# Designing a minibinder against a thioredoxin domain-containing protein

The target is a thioredoxin domain-containing protein, possibly a single domain of a longer chain.

Target sequence: MEALLDDDEFEGNADAPITIVEFSDFECPFCGRFYTDTLGQLREKYVETGKVKIIFRDFPLSFHPEATPAAEASECAADQGKFWEFHDLIFENQTTMSAASYKQWAADLGLDTEQFNSCVDDGTHAAEVRADFAAGQAAGVSGTPTFFINGQKVVGAQPFSVFEQIIEAELAE

The starting binder has 70 residues: SSERERMKAIKLKQIKGYLRDQLAVLLEVGTKKDIEDLFAEVLRHARAAGISTKEFEEKERKVIKEVDKQ

The predicted pose of the binder on its target:
């Protein structure tokens, strides 16, 4: 559990009783399905109410050519406090992922574009993305998305009800 | 080259894990179209990586046959 938490980026209340760690690939269609079908419900019912915090960890699959660049770009947005906004833009626009798009989305979010563009072009976060991938592999992640809910592993873009069942059980104890 | 073959092996291993994980989910809560789309994606990635599609095509045929019995 502690190795799963070695990442600064979370959504929700830091003191939430339940932590969901998501190992994700920005180019993965099933990660996009989770974003579209389930994340909103998790946010509304559990994140906004202080019961769950969600940690995103990079797991770019090697057969997805934009997964690593997007993960690095998201970390560049995180440097300026806009990780989750950038994350949402990527998943809303998966069909147009490219270096040019990431730079445009940073501008759309009002980021310092000179800083963002240099961060992306210089590969500032490449080692961090590799470390996240290695941590996922060590934790037994073999595909995306994969979640750990207070350490309980959930594989794939499961429906909201699966997350709800586990979360409610954890809240009862 | 040796590096090219190493990268193909890494991609093949990741594609296989990805297929296994997603297929398990879709067999429970997905549609036949979801499964067909998954295989189309896997085949596209295998072709792009220069990896033989034969194993994936055989797997697809077996899975779809089983789904059609449902």
């Amino acid at each position: 559990m502690e190795a799963l938490l070695d990442d600064d980026e979370f959504e929700g209340n830091a003191d939430a009783p339940i932590t969901i760690v998501e190992f994700s690939d920005f180019e993965c269609p099933f990660c996009g399905r989770f974003y579209t079908d389930t994340l909103g419900q998790l946010r509304e019912k559990y994140v906004e109410t202080g019961k769950v915090k969600i940690i995103f960890r990079d797991f770019p699959l090697s057969f997805h050519p934009e997964a690593t660049p997007a993960a690095e770009a998201s970390e560049c947005a995180a440097d300026q406090g806009k990780f989750w906004e950038f994350h949402d833009l990527i998943f809303e626009n998966q069909t147009t992922m490219s270096a040019a798009s990431y730079k445009q989305w940073a501008a759309d979010l009002g980021l310092d574009t000179e800083q963002f563009n240099s961060c992306v072009d210089d590969g500032t976060h490449a080692a961090e993305v590799r470390a996240d991938f290695a941590a996922g592999q060590a934790a037994g992640v073999s595909g995306t998305p994969t979640f750990f809910i207070n350490g309980q592993k959930v594989v794939g873009a499961q429906p909201f009800s699966v997350f709800e069942q586990i979360i409610e059980a954890e809240l009862a104890e | 080259s040796s590096e090219r073959e190493r990268m193909k092996a890494i991609k093949l291993k990741q594609i296989k894990g990805y297929l296994r994980d997603q297929l398990a989910v879709l067999l429970e809560v997905g549609t036949k179209k979801d499964i067909e789309d998954l295989f189309a994606e896997v085949l596209r990635h295998a072709r792009a990586a220069g990896i033989s599609t034969k194993e994936f095509e055989e797997k697809e045929r077996k899975v779809i046959k089983e789904v059609d019995k449902q």

The target's site includes helical P29, F30 and R33, a loop from L61 to H64, another from S142 to P145, and the stretch from V155 to P159. Two binder helices lie against it.

Every structure, and every reported gain, loss or neutral effect, is a computational estimate, not a measurement. Each design makes substitutions in the parent sequence, the best binder so far, and replaces it only by outperforming it.

## 1. What happens with Q14->S and Y18->M?

On the binder's first helix, Q14 hydrogen-bonds to target S62 and touches L61 and F63, while Y18 rests against target C28, F30, L61 and F63. The result is a large predicted loss. The binder can no longer be placed reliably, perhaps because both replacements leave space unfilled at the center of the interface.

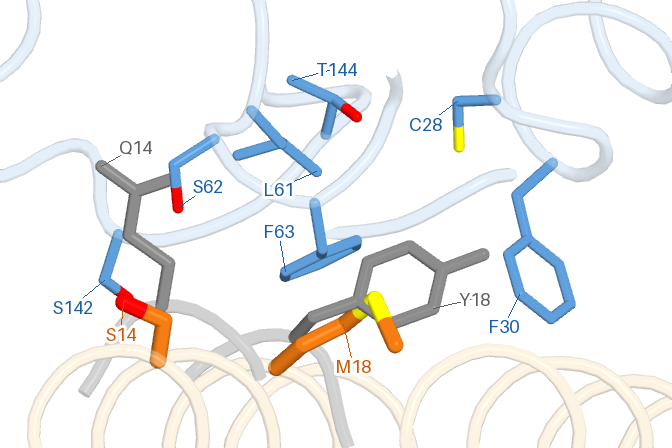
Q14->S and Y18->M near F30, L61, S62 and F63, with old side chains gray, new ones orange and target residues blue. Throughout, dashed lines are the polar contacts of just the one model drawn; the text goes by what most predictions agree on, which may be fewer bonds.

## 2. How do I10->R and Q14->D fare?

Binder I10 only grazes target S62, whereas Q14 bonds to both its side chain and backbone. Predicted binding is reduced. R10 stays peripheral, and D14 keeps one bond and the target F63 contact but loses the backbone bond and L61. Aspartate may be too short.

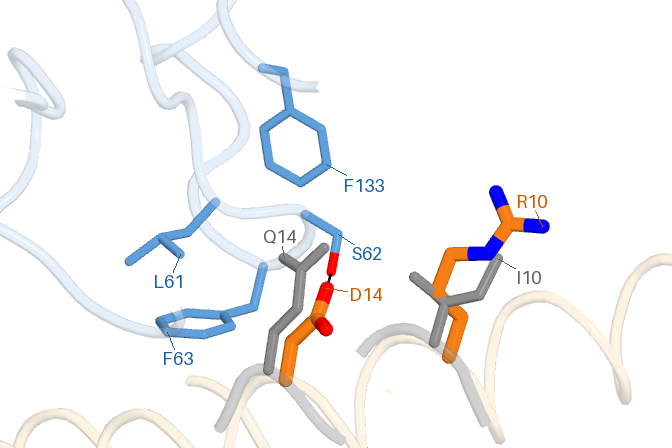
I10->R and Q14->D near target L61, S62 and F63.

## 3. What follows from I15->V and R20->F?

Binder I15 leans on target F63, and R20 hydrogen-bonds to target S142. Computed binding goes down sharply. V15 still reaches F63, but F20 finds no lasting partner, making the lost arginine bond the likelier cause.

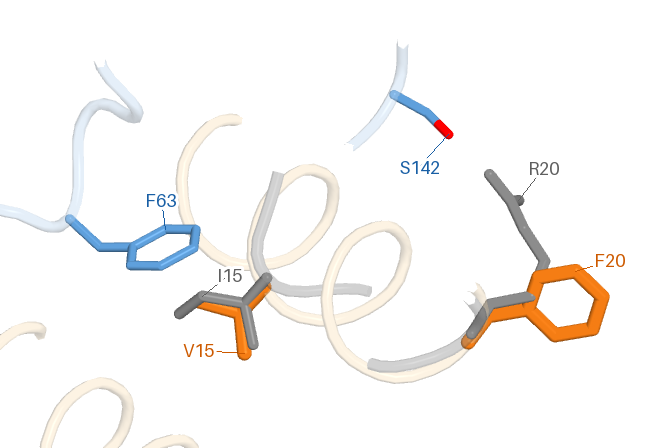
I15->V and R20->F with target F63 and S142.

## 4. What do D21->W and L38->I do?

Binder D21 hydrogen-bonds to target S142 and the G143 backbone and touches V155; L38, on the second helix, meets target F30. This is a much poorer predicted binder. I38 keeps its contact, while W21 spreads across the target loop and loses the G143 bond. Binder K11, Q14 and I15 also lose interactions with target S62 and F63, suggesting that the bulky ring displaces the helix.

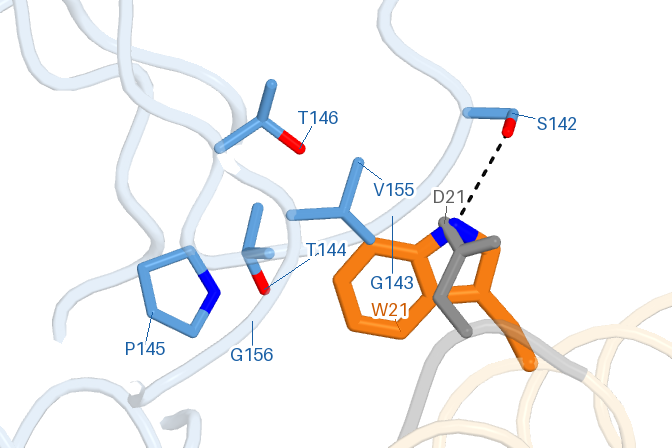
D21->W beside target S142, G143, T144 and V155.

## 5. What comes of S2->E and H45->L?

Binder S2 has no stable target contact. H45, on the second helix, touches target F63 and H64 and bonds to the F63 backbone. Predicted affinity is far lower. E2 remains unengaged, L45 touches only F63, and binder E41 loses its bond to H64. Leucine may disturb this polar corner.

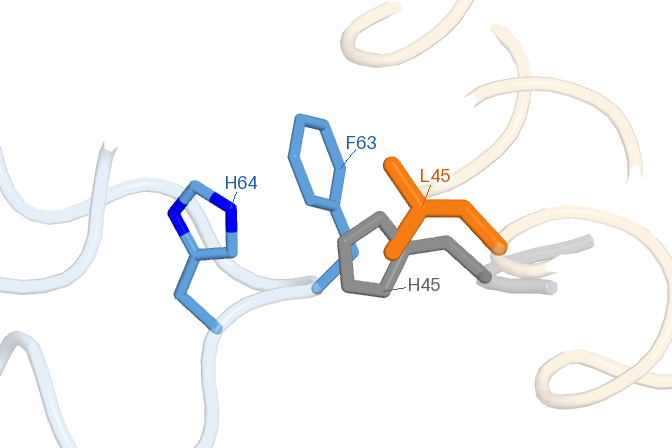
H45->L beside target F63 and H64.

## 6. How does the binder respond to I15->L and D21->K?

Binder I15 sits against target F63, and D21 bonds to target S142 and G143. A large predicted loss follows, with no dependable binding arrangement. Lysine cannot accept hydrogen bonds as aspartate does, a plausible cause, although the leucine may contribute.

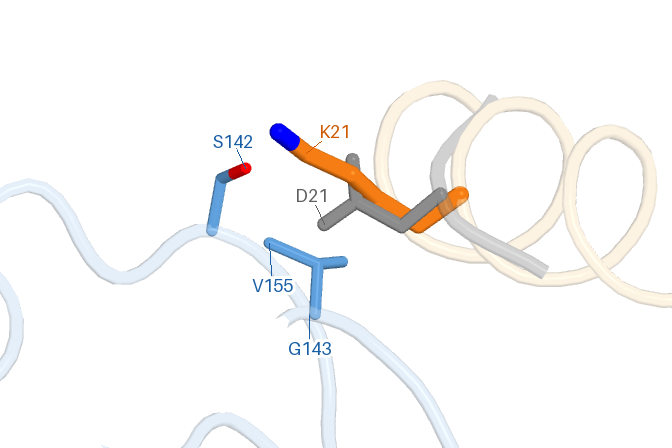
D21->K near target S142, G143 and V155.

## 7. What is the effect of I10->A and Q22->L?

Binder I10 brushes target S62, while Q22 touches target F30 and bonds to the T144 backbone. Predicted binding is essentially unchanged. A10 makes no lasting contact, and L22 keeps F30 without the hydrogen bond. Binder V25 gains target V155 as Y18 loses F30, so small gains and losses may cancel.

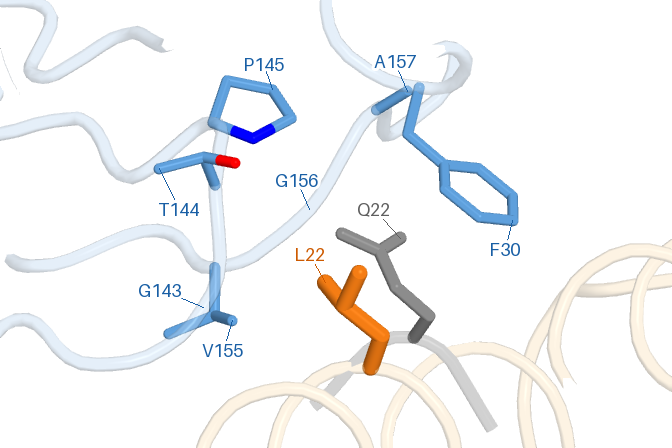
Q22->L near target F30 and T144.

## 8. Where do Y18->E and D34->F lead?

Binder Y18 lies among target C28, F30, L61 and F63, and D34, on the second helix, forms a salt bridge with target R33. Computed binding goes down steeply, and the complex has no trustworthy model. Putting a charge in a hydrophobic patch and removing a salt bridge could each be costly.

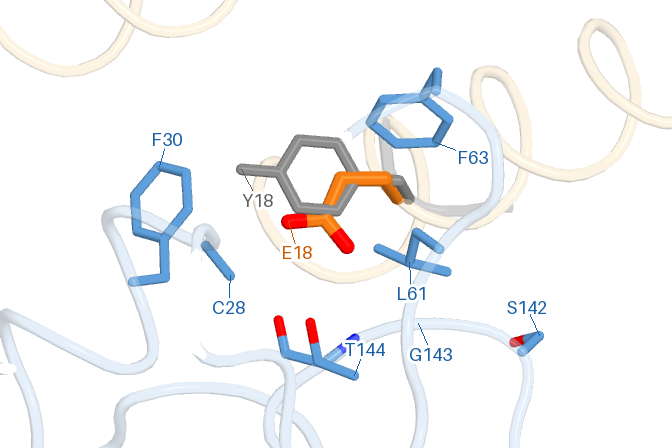
Y18->E laid onto the parent's pose, near target C28, F30, L61 and F63.

## 9. What happens with D21->E and H45->N?

Binder D21 bonds to target S142 and G143, while H45 touches target H64 and bonds to the F63 backbone. The pair brings a predicted gain and becomes the parent sequence. E21 keeps both bonds and lies closer against S142, and binder V25 picks up target V155. N45 merely touches F63, but unlike with leucine, binder E41 keeps its H64 bond. Neither substitution can be credited alone.

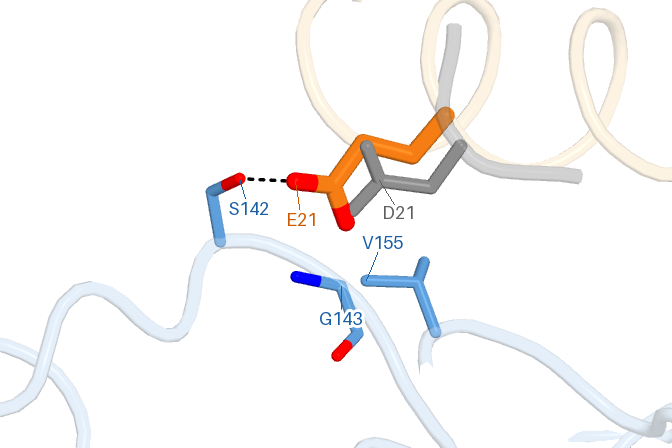
D21->E beside target S142, G143 and V155.

## 10. How do Q22->N and E28->K fare?

Binder Q22 meets target F30 and the T144 backbone; binder E28 has no regular partner. Predicted binding is improved, and both substitutions are carried forward. N22 keeps the same contacts, and K28 stays unengaged. Binder Q14 gains target L61 and Y18 gains H64, though V25 loses V155. The shorter amide may let the helix settle differently, but the charge reversal could also matter.

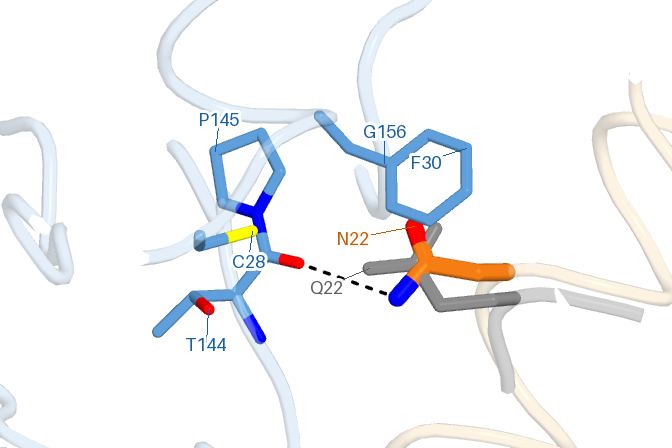
Q22->N near target F30 and T144.

## 11. What do I15->V and L26->M do?

Binder I15 contacts target F63, and L26 contacts target F30. Predicted affinity stays about level. Both replacements keep those contacts, so these positions seem to tolerate modest hydrophobic changes. This also points toward R20->F as the problem in design 3.

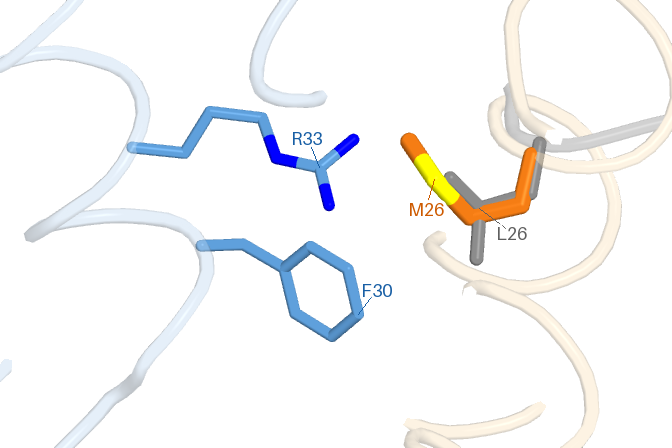
L26->M near target F30 and R33.

## 12. What follows from L38->M and N45->T?

On the second helix, L38 touches target F30 and N45 touches target F63. This design is a poorer predicted binder. Both new residues keep the same partners, so the contacts do not explain the decline.

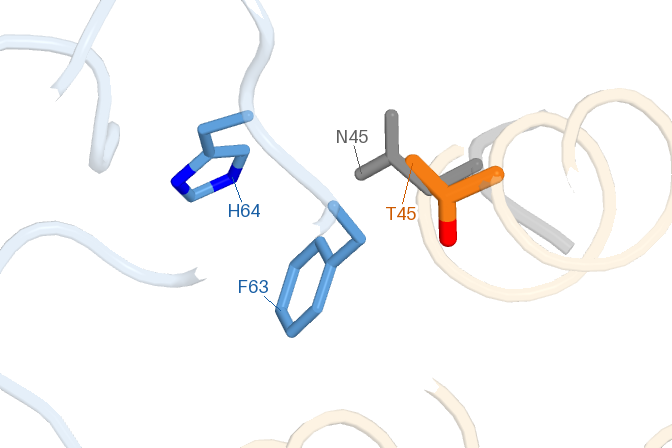
N45->T beside target F63 and H64.

## 13. What comes of E21->D and V25->F?

Binder E21 bonds to target S142 and G143, while V25 touches only target G156. Computed binding goes up, making this the parent sequence. D21 retains both bonds, F25 spans target F30, G156, A157 and Q158, and binder Y18 gains a backbone-to-backbone bond with S142. The ring plausibly covers surface that valine cannot reach, though its effect is not isolated.

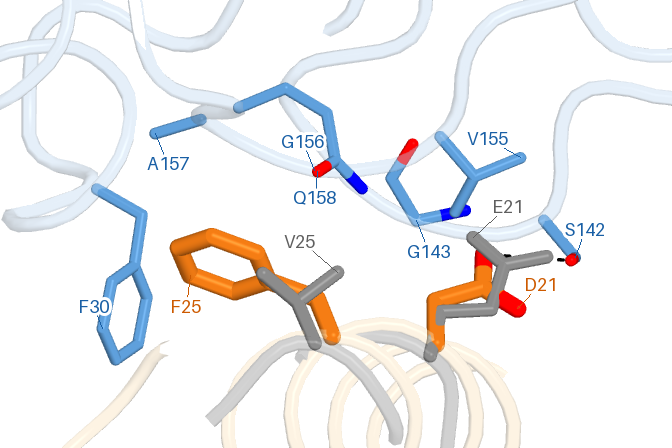
E21->D and V25->F with target F30, S142, G143 and G156 to Q158.

## 14. What is the effect of Q14->M and Y18->F?

Binder Q14 bonds twice to target S62. Y18 fills the patch around target F30 and F63, touches H64 and shares a backbone bond with S142. Predicted affinity is much lower. M14 reaches target F133 but forms neither S62 bond, and F18 loses H64 and S142. Nonpolar contact apparently cannot replace these polar interactions.

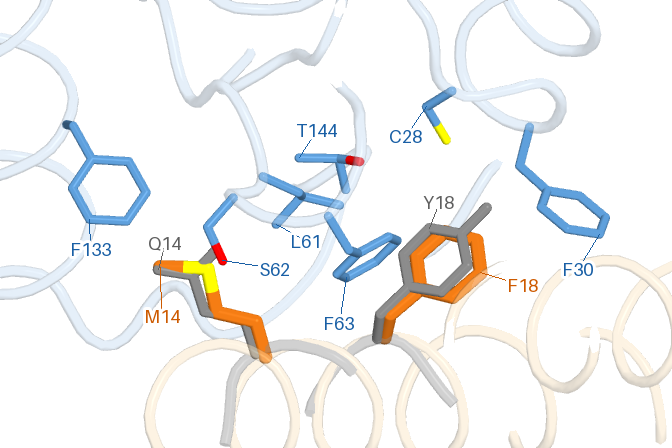
Q14->M and Y18->F near target F30, L61, S62, F63 and F133.

## 15. Where do R20->K and N22->Q lead?

Binder R20 bonds to target S142, and N22 to the target T144 backbone. Predicted binding is greatly reduced. Q22 keeps its bond, but K20 has no stable contact, and binder Y18 loses target H64. As in design 3, losing arginine looks costly, even with the charge preserved, although undoing N22 may add to the loss.

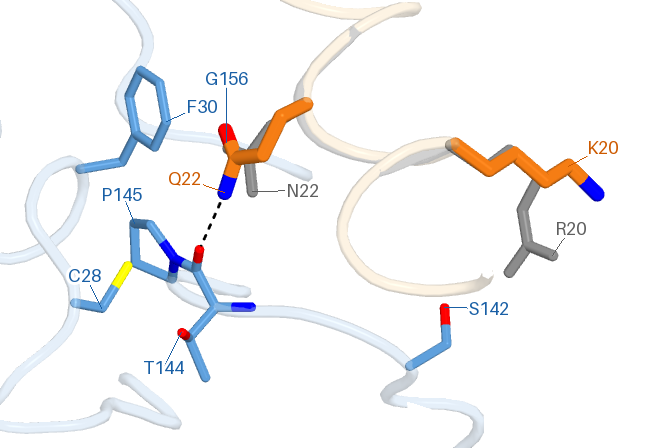
R20->K and N22->Q near target F30, S142 and T144.

## 16. How does the binder respond to F25->L and V29->I?

Binder F25 covers target F30 and G156 to Q158, while V29 just skims target P159. Computed binding hardly moves. L25 gives up F30 but keeps the rest, and I29 sits more firmly against P159. The two may offset each other, or leucine may simply be large enough.

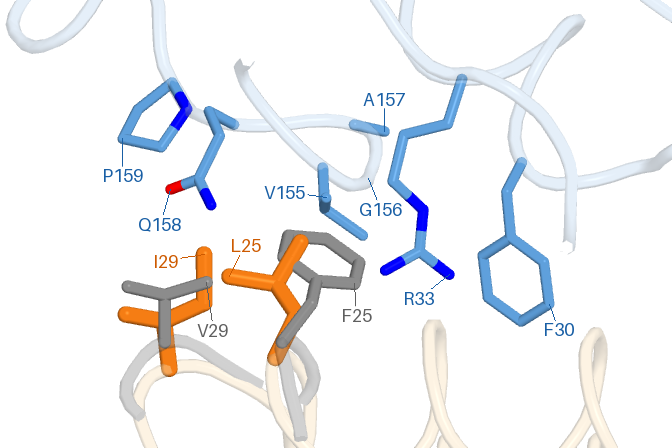
F25->L and V29->I near target F30 and G156 to P159.

## 17. What happens with V29->I and E41->L?

Binder V29 is in faint contact with target P159. E41, on the second helix, touches target P29 and bonds to H64. The predicted loss is large. I29 again meets P159, while L41 keeps P29 but cannot bond to H64, which binder Y18 also loses. Since I29 appeared harmless in design 16, the missing glutamate is probably responsible.

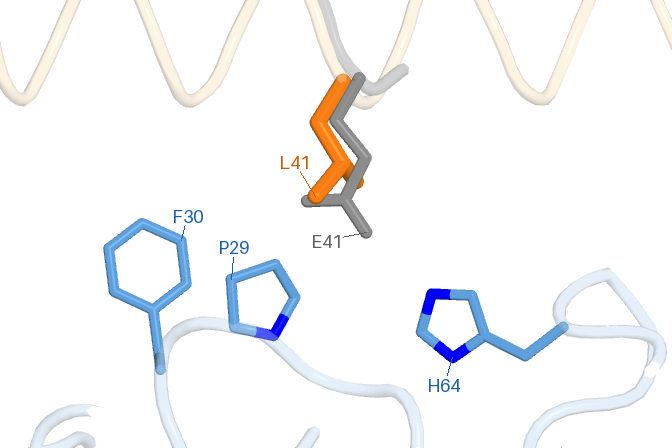
E41->L beside target P29 and H64.

## 18. How do D34->E and E41->D fare?

Binder D34 pairs with target R33, and E41 bridges target P29 and H64. This is a far poorer predicted binder. E34 preserves the salt bridge and binder F25 gains R33, but D41 scarcely reaches either partner. Position 41 seems to need length as well as an acidic group.

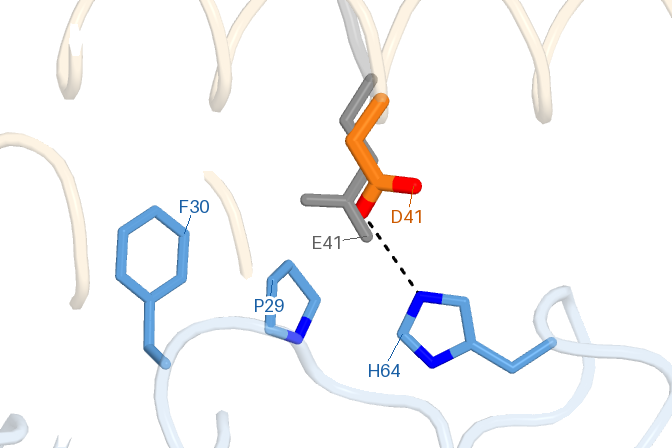
E41->D beside target P29 and H64.

## What does this target want from a binder?

The best is design 13, a far better predicted binder than the start, with a confidently modelled interface. Its net substitutions are Q22->N, V25->F, E28->K and H45->N.

Final sequence: SSERERMKAIKLKQIKGYLRDNLAFLLKVGTKKDIEDLFAEVLRNARAAGISTKEFEEKERKVIKEVDKQ

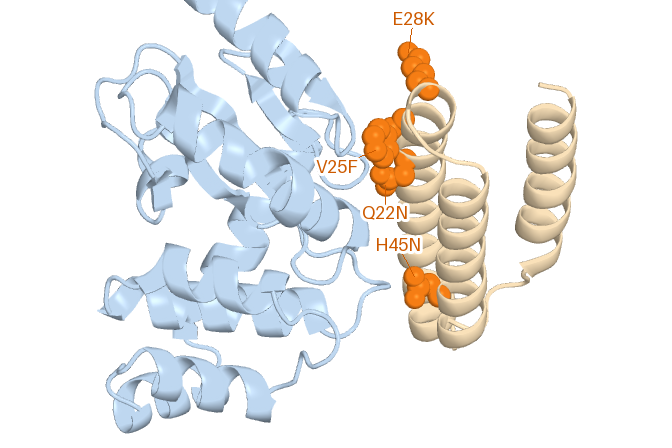
The final complex, with the target pale blue, the binder pale orange and side chains that differ from the start as orange spheres.

The predictions favor a hydrophobic center ringed by well-placed polar groups. Binder Y18 occupies the patch formed by target C28, F30, L61 and F63, supported by aliphatic residues at 15, 26 and 38. A large hydrophobic residue at 25, phenylalanine or perhaps leucine, covers target G156 to Q158.

Around that center, they favor binder Q14 for target S62, R20 for S142, aspartate or glutamate at 21 for S142 and G143, an acid at 34 for R33, and E41 for H64. Asparagine suits binder positions 22 and 45, although leucine also appears tolerated at 22.

Because the substitutions come in pairs, the cautions are inferences. The predictions argue against replacing binder Q14, Y18 or R20, putting a bulky or positive residue at 21, using leucine at 45, and shortening or neutralizing E41.